# A nanobody on an Rrf2 family transcriptional regulator

The surface covered by this nanobody joined the target's last helix and C-terminal tail to helix ends and loops from earlier in the chain. The target was an Rrf2 family transcriptional regulator from unclassified Lentisphaerota. All structures and binding changes were computed, and none was measured at the bench.

Target sequence: MSSILKISEAVSLAIHAVIITALRDGERVSTSEIAEAIDASGAHLSKVMQRLVKAGLVKSNRGPGGGFVLADKPSKIKLVDIYLAIEGSFPHSNCLFEKKICGKSECFLGGFLKKINTECSDYFKNTTIADLISSGGK

Starting nanobody: QVQLVESGGGLVQAGGSLRLSCAASGSISKIYVMGWYRQAPGKQRELVAAIYSGGSIDYADSVKGRFTLSRDNAKNTVYLQMNSLKPEDTAVYYCNVVTLQSYWGQGTQVTVSS

Predicted starting complex, target first:
């Protein structure tokens, strides 16, 4: 069943990559291993991983057998950290249109969109990678 | 199918100790995480401690130095030693075991009186 709400592919890849890296528990994991586990393009994932390294969420090593490990404990890595590493900021639009078309201060669905954006933001700020790992299978 | 058997909860005075245990049994291929969450009335469930397959342990800041998580791999059992207990530690404690799926115990009450 498809969802009305979508998270960008890059953010989705980043979250899954961090989970896989966490579960390797100190063993280095390569881009190709992660890409295979989540059925993703190696090129796209490589760009995502570099953003995560730049943000200090994962550490990388060069050379043969190189790979990634988490930079911190899973309970210290929040979804908001990953989201910001990829997107730069949270969206705060209260309108369905990318630009204000109607000239009004408030969109038809502005109240609803504000509620959704607030709930998503709160969830991302309060949910850790440890929580995601433990919430599966239910 | 994985079944979890929890034990060790109860009532204790502040400053006291309790030891929780959780044994996983059934069809277990690989355990990635074993640990404990807790939930106080009116609050969200929160991590207490988790041990990962490689042996690293992740503690909540509120319990570091007071709680110790350990694991017996031969018995697929995790233990939570809770020392220097405070009234704020009062909660239902849930065992969590992650394989290909996440499994939860039924919970055990820990009550710390002042």
């Amino acid at each position: 069943m498809s969802s009305i709400l979508k998270i960008s592919e890059a953010v989705s890849l980043a979250i899954h990559a961090v989970i896989i890296t966490a579960l390797r528990d100190g063993e280095r994991v390569s881009t190709s291993e992660i890409a295979e586990a989540i059925d993703a393009s190696g090129a796209h994932l490589s760009k995502v991983m570099q953003r995560l390294v730049k943000a200090g969420l994962v550490k990388s090593n060069r050379g043969p057998g190189g790979g990634f490990v988490l930079a911190d404990k899973p309970s210290k890595i929040k979804l908001v950290d990953i989201y910001l590493a990829i997107e730069g900021s949270f969206p705060h639009s209260n309108c369905l249109f990318e630009k204000k078309i109607c000239g009004k201060s408030e969109c038809f669905l502005g109240g609803f969109l504000k509620k959704i954006n607030t709930e998503c933001s709160d969830y991302f700020k309060n949910t850790t990678i440890a929580d995601l790992i433990s919430s599966g299978g239910k | 199918q994985v079944q979890l058997v929890e034990s060790g909860g109860g009532l204790v005075q502040a400053g006291g100790s309790l030891r929780l245990s959780c044994a996983a049994s059934g069809s277990i291929s690989k355990i990635y995480v074993m640990g404990w969450y807790r939930q106080a009335p009116g609050k969200q469930r929160e991590l207490v401690a988790a041990i990962y397959s490689g042996g690293s342990i992740d503690y909540a800041d509120s319990v570091k130095g007071r709680f110790t998580l350990s694991r017996d791999n031969a018995k697929n059992t995790v233990y939570l030693q809770m020392n220097s207990l405070k009234p704020e530690d009062t909660a239902v404690y849930y065992c969590n075991v992650v394989t290909l799926q996440s499994y939860w115990g039924q919970g055990t009450q820990v009550t710390v009186s002042s």

Residues are numbered sequentially along each chain, without an antibody numbering scheme. In the starting model, the binder's CDR2 loop lay against target Asp25 and Lys73 to Ser75, while CDR3 and nearby framework residues met target Ile133 and Ser134. Each round made one edit to the working design, the best so far, and was compared with it.

## The Asp25 loop and the last helix

In round 1, what changing binder glycine 54 to aspartate produced was much weaker predicted binding. The glycine's backbone had hydrogen-bonded to target Asp25, and the variant could not be placed with confidence. Aspartate probably brought like charges together, and may also have strained a turn suited to glycine.

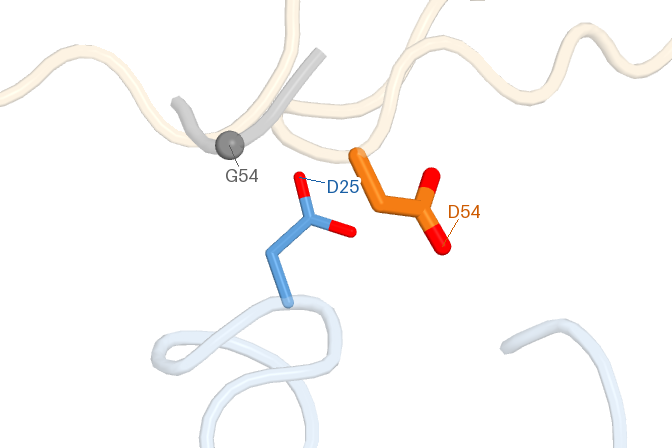
Binder glycine 54 to aspartate near target Asp25, with the old side chain gray, the new one orange and target residues blue. Each close-up shows one of several predicted models, with close polar atoms joined by dashes; the text follows the consensus of the predictions, so the two can differ.

Round 2 changed binder valine 98 to leucine, and the computed effect on affinity was strongly detrimental. Valine had rested against target Ile133, whereas leucine gave no reliable pose. Both are hydrophobic, so the longer reach or different branching was the likelier problem.

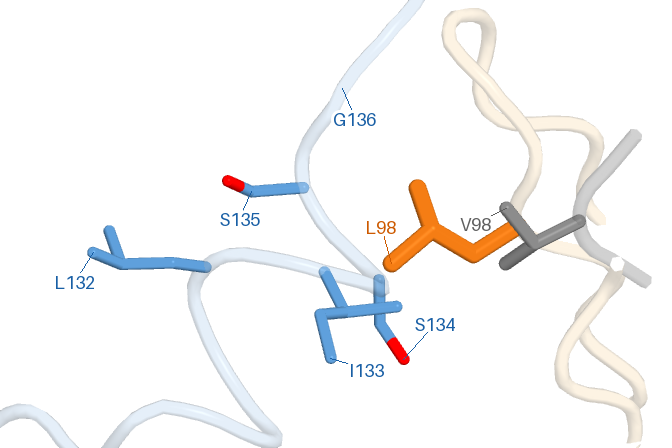
Binder valine 98 to leucine, laid onto the earlier pose beside target Leu132 to Gly136.

For round 3, the model suggested that changing binder asparagine 96 to glutamine left affinity far lower than before. Asparagine had both touched and hydrogen-bonded to target Ser134. Glutamine offered the same amide but yielded no dependable complex, perhaps because its extra carbon pushed that group out of position.

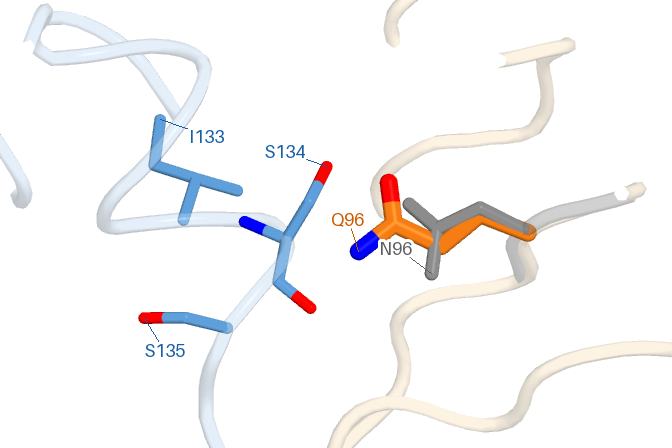
Binder asparagine 96 to glutamine, laid onto the earlier pose beside target Ile133, Ser134 and Ser135.

As a result of changing binder serine 56 to arginine in round 4, predicted affinity decreased sharply. Serine had hydrogen-bonded to target Asp25 through both backbone and hydroxyl. Arginine complemented the aspartate's charge, yet the model found no convincing arrangement, suggesting that a short hydrogen-bonding group fitted better.

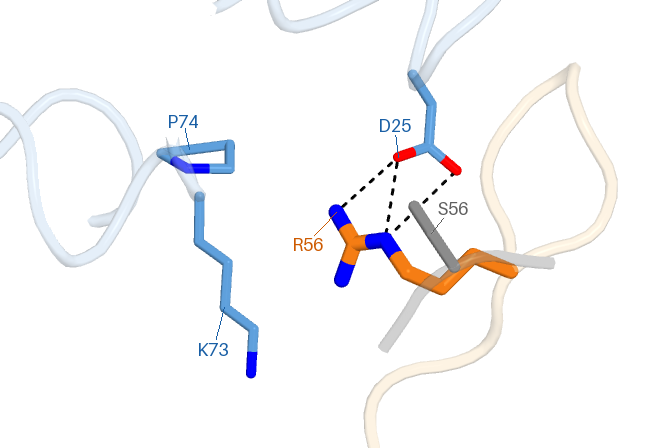
Binder serine 56 to arginine, with target Asp25, Lys73 and Pro74.

Under round 5's edit, binder serine 102 to tryptophan, modelled affinity went down steeply. The serine's hydrogen bond had gone to the backbone of target Ser134. With tryptophan the placement became uncertain, plausibly because the large ring crowded the helix end.

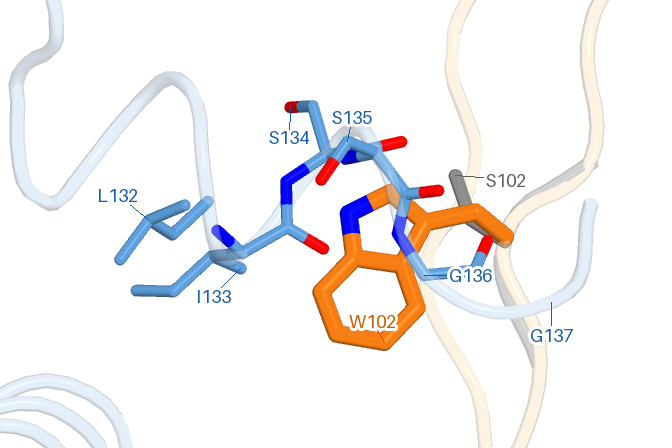
Binder serine 102 to tryptophan, laid onto the earlier pose beside target Leu132 to Gly137.

In round 6, what changing binder valine 98 to asparagine produced was tighter predicted binding. Asparagine kept valine's contact with target Ile133 and added a hydrogen bond to that residue's backbone. Helix ends often expose unpaired backbone groups, which a short amide can satisfy.

Nearby, binder Asn96 moved its hydrogen bond from the side chain of target Ser134 to the backbone, and binder Ser102 settled against target Ser135. Binder Tyr37 lost its bond to target Asp131. This variant became the working design, with none of the earlier edits included.

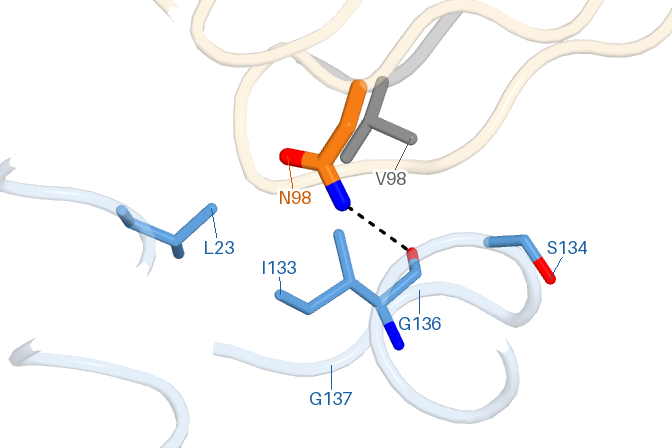
Binder valine 98 to asparagine, with target Leu23, Ile133, Ser134, Gly136 and Gly137.

## CDR2 beside Pro74 and Ser75

Round 7 changed binder tyrosine 52 to glycine, with a severely detrimental effect on predicted affinity. The tyrosine had lain against target Asp25 and Pro74, and no trustworthy pose emerged without it. Aromatic rings pack well on proline, and removing this one probably left a gap.

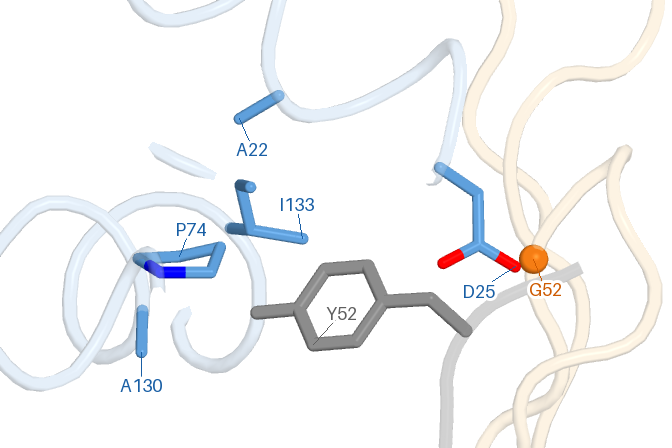
Binder tyrosine 52 to glycine, with target Ala22, Asp25, Pro74, Ala130 and Ile133.

For round 8, the model suggested that changing binder aspartate 58 to asparagine left affinity much lower. Aspartate had touched target Lys73 and Ser75, hydrogen-bonding to the serine's backbone and side chain. Asparagine, though similar in size, gave no settled pose. The carboxylate may have been needed to accept both bonds, or to supply negative charge near the lysine.

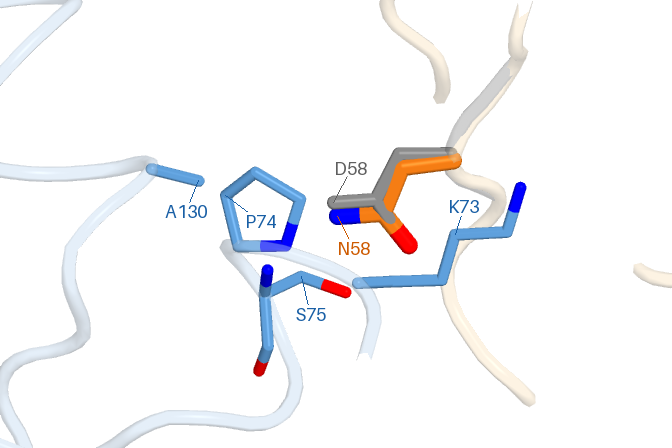
Binder aspartate 58 to asparagine, laid onto the earlier pose beside target Lys73, Pro74, Ser75 and Ala130.

As a result of changing binder tyrosine 52 to threonine in round 9, computed affinity decreased greatly. As with glycine, the complex could not be modelled reliably. Threonine retained a hydroxyl but presumably could not span target Asp25 and Pro74 as the ring had. Tyr52 and Asp58 both stayed in the working design.

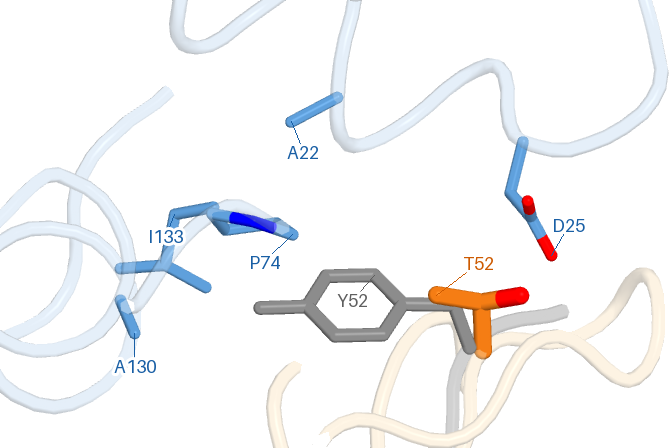
Binder tyrosine 52 to threonine, laid onto the earlier pose beside target Ala22, Asp25, Pro74, Ala130 and Ile133.

## CDR3 and the target's tail

Under round 10's edit, binder leucine 100 to glycine, predicted affinity went up. Leucine had only grazed target Leu23, Gly136 and Lys138, and glycine still brushed the latter two. Elsewhere, binder Asn98 gained a hydrogen bond to the backbone of target Gly137, and binder Tyr37 recovered its bond to target Asp131. Shedding a little-used side chain may have let CDR3 sit more comfortably against the tail. Gly100 joined Asn98 in the working design.

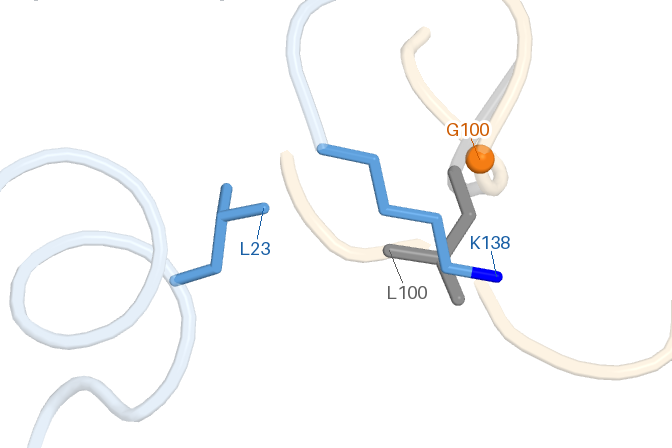
Binder leucine 100 to glycine, with target Leu23 and Lys138.

In round 11, what changing binder asparagine 98 to lysine produced was far weaker modelled binding. Asparagine had been touching target Ile133 and bonding to the backbones of Ile133 and Gly137, while lysine left the pose unresolved. Together with the leucine result, this suggested room for only a compact side chain, preferably a polar one. Asn98 was kept.

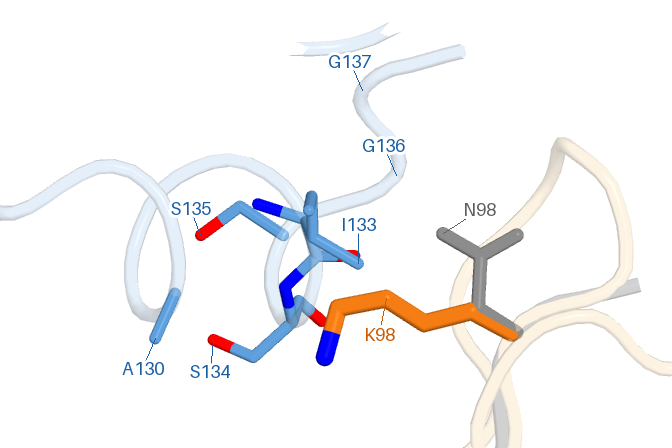
Binder asparagine 98 to lysine, laid onto the earlier pose beside target Ala130 and Ile133 to Gly137.

## The serines of CDR2 and CDR3

Round 12 retried binder serine 56 to arginine, now alongside Asn98 and Gly100, and the predicted effect on affinity was again strongly detrimental. In place of serine's hydrogen bonds, arginine leaned on target Asp25 and formed a salt bridge with it, but the nanobody sat in a different pose. The charge pair apparently did not compensate for losing the earlier arrangement, so serine remained.

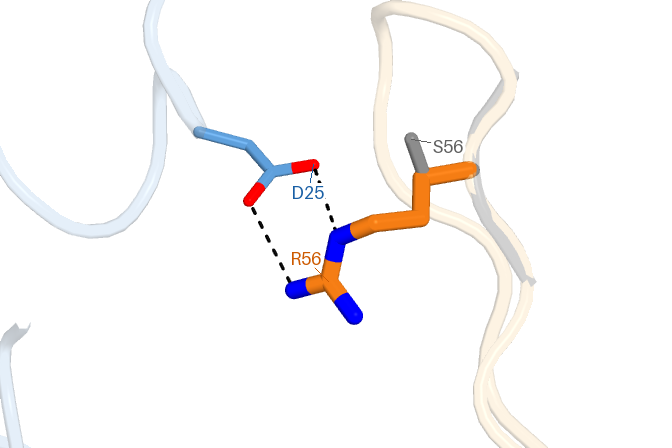
Binder serine 56 to arginine at target Asp25, with the old binder laid onto the new pose.

For round 13, the model suggested that changing binder serine 102 to proline left affinity about where it was. Proline gave up the hydrogen bond to the backbone of target Ser134, kept the contact with Ser135 and also touched Gly136. Binder Asn98 lost its bond to target Gly137. The added packing may have offset these losses, and unlike tryptophan, proline seemed small enough to fit. The edit was not carried forward.

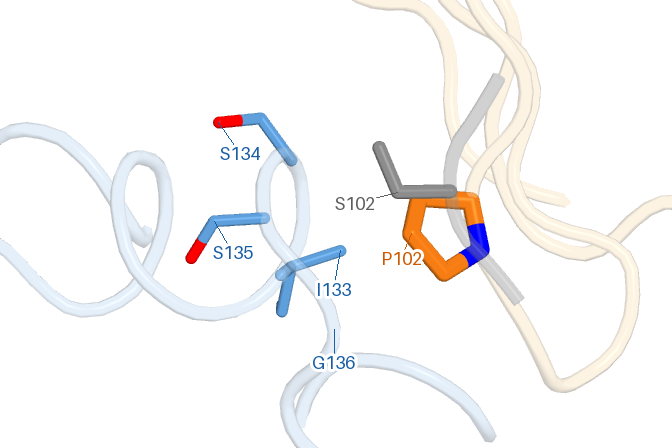
Binder serine 102 to proline, with target Ile133 to Gly136.

As a result of changing binder serine 53 to glycine in round 14, expected affinity decreased, though less drastically than with the other CDR2 edits. Serine had hydrogen-bonded to the backbone of target Leu23, whereas glycine merely skimmed target Asp25. The missing hydroxyl, and perhaps a looser loop, could explain the drop. Ser53 was retained.

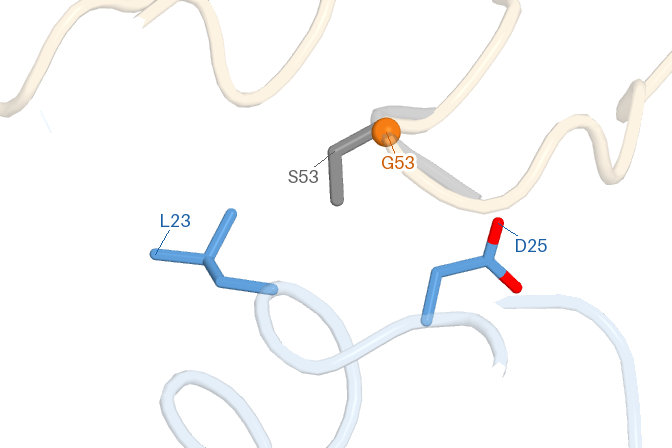
Binder serine 53 to glycine, with target Leu23 and Asp25.

Under round 15's edit, binder serine 56 to lysine, computed affinity went far down. No credible pose replaced the one in which serine had bonded to target Asp25. Like arginine, lysine was probably too long for this spot, and its positive charge may have been unwelcome near target Lys73. The edit was dropped.

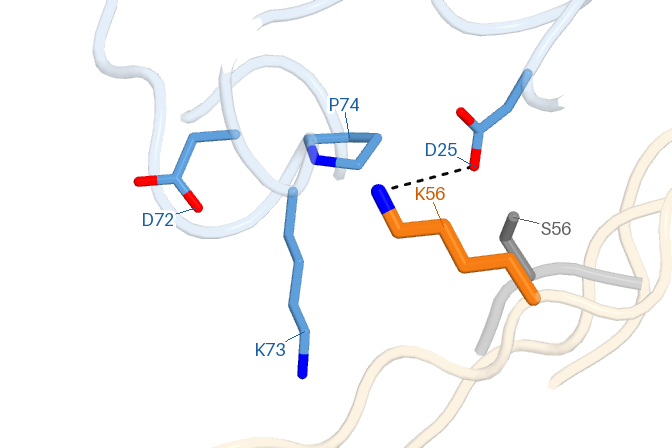
Binder serine 56 to lysine, with target Asp25, Asp72, Lys73 and Pro74.

## The whole interface

The best design overall was the one from round 10, carrying valine 98 to asparagine and leucine 100 to glycine. It was predicted to bind far better than the starting nanobody, and its interface was modelled with confidence.

Final nanobody: QVQLVESGGGLVQAGGSLRLSCAASGSISKIYVMGWYRQAPGKQRELVAAIYSGGSIDYADSVKGRFTLSRDNAKNTVYLQMNSLKPEDTAVYYCNVNTGQSYWGQGTQVTVSS

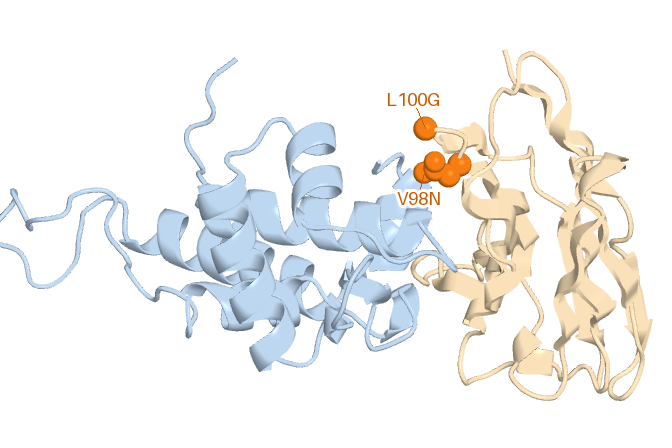
The final complex, with the target pale blue, the binder pale orange and the side chains that differ from the start as orange spheres.

Around target Leu23 and Asp25, the predictions favored small residues on the binder: serine at 53 and 56, and glycine at 54. Beside target Pro74 they favored the ring of binder Tyr52, and at target Ser75 the carboxylate of binder Asp58. Binder Tyr32, Tyr37, Asp61 and Trp104 also made contacts but were never varied.

Along target Ile133 to Gly137, the predictions favored short amides at binder positions 96 and 98 that could bond to the target's backbone. They preferred glycine at binder position 100 and accepted serine or proline at 102. They argued against an acid at binder position 54, long basic side chains at 56, a small residue at 52, an amide at 58, and extra length or bulk at 96, 98 and 102.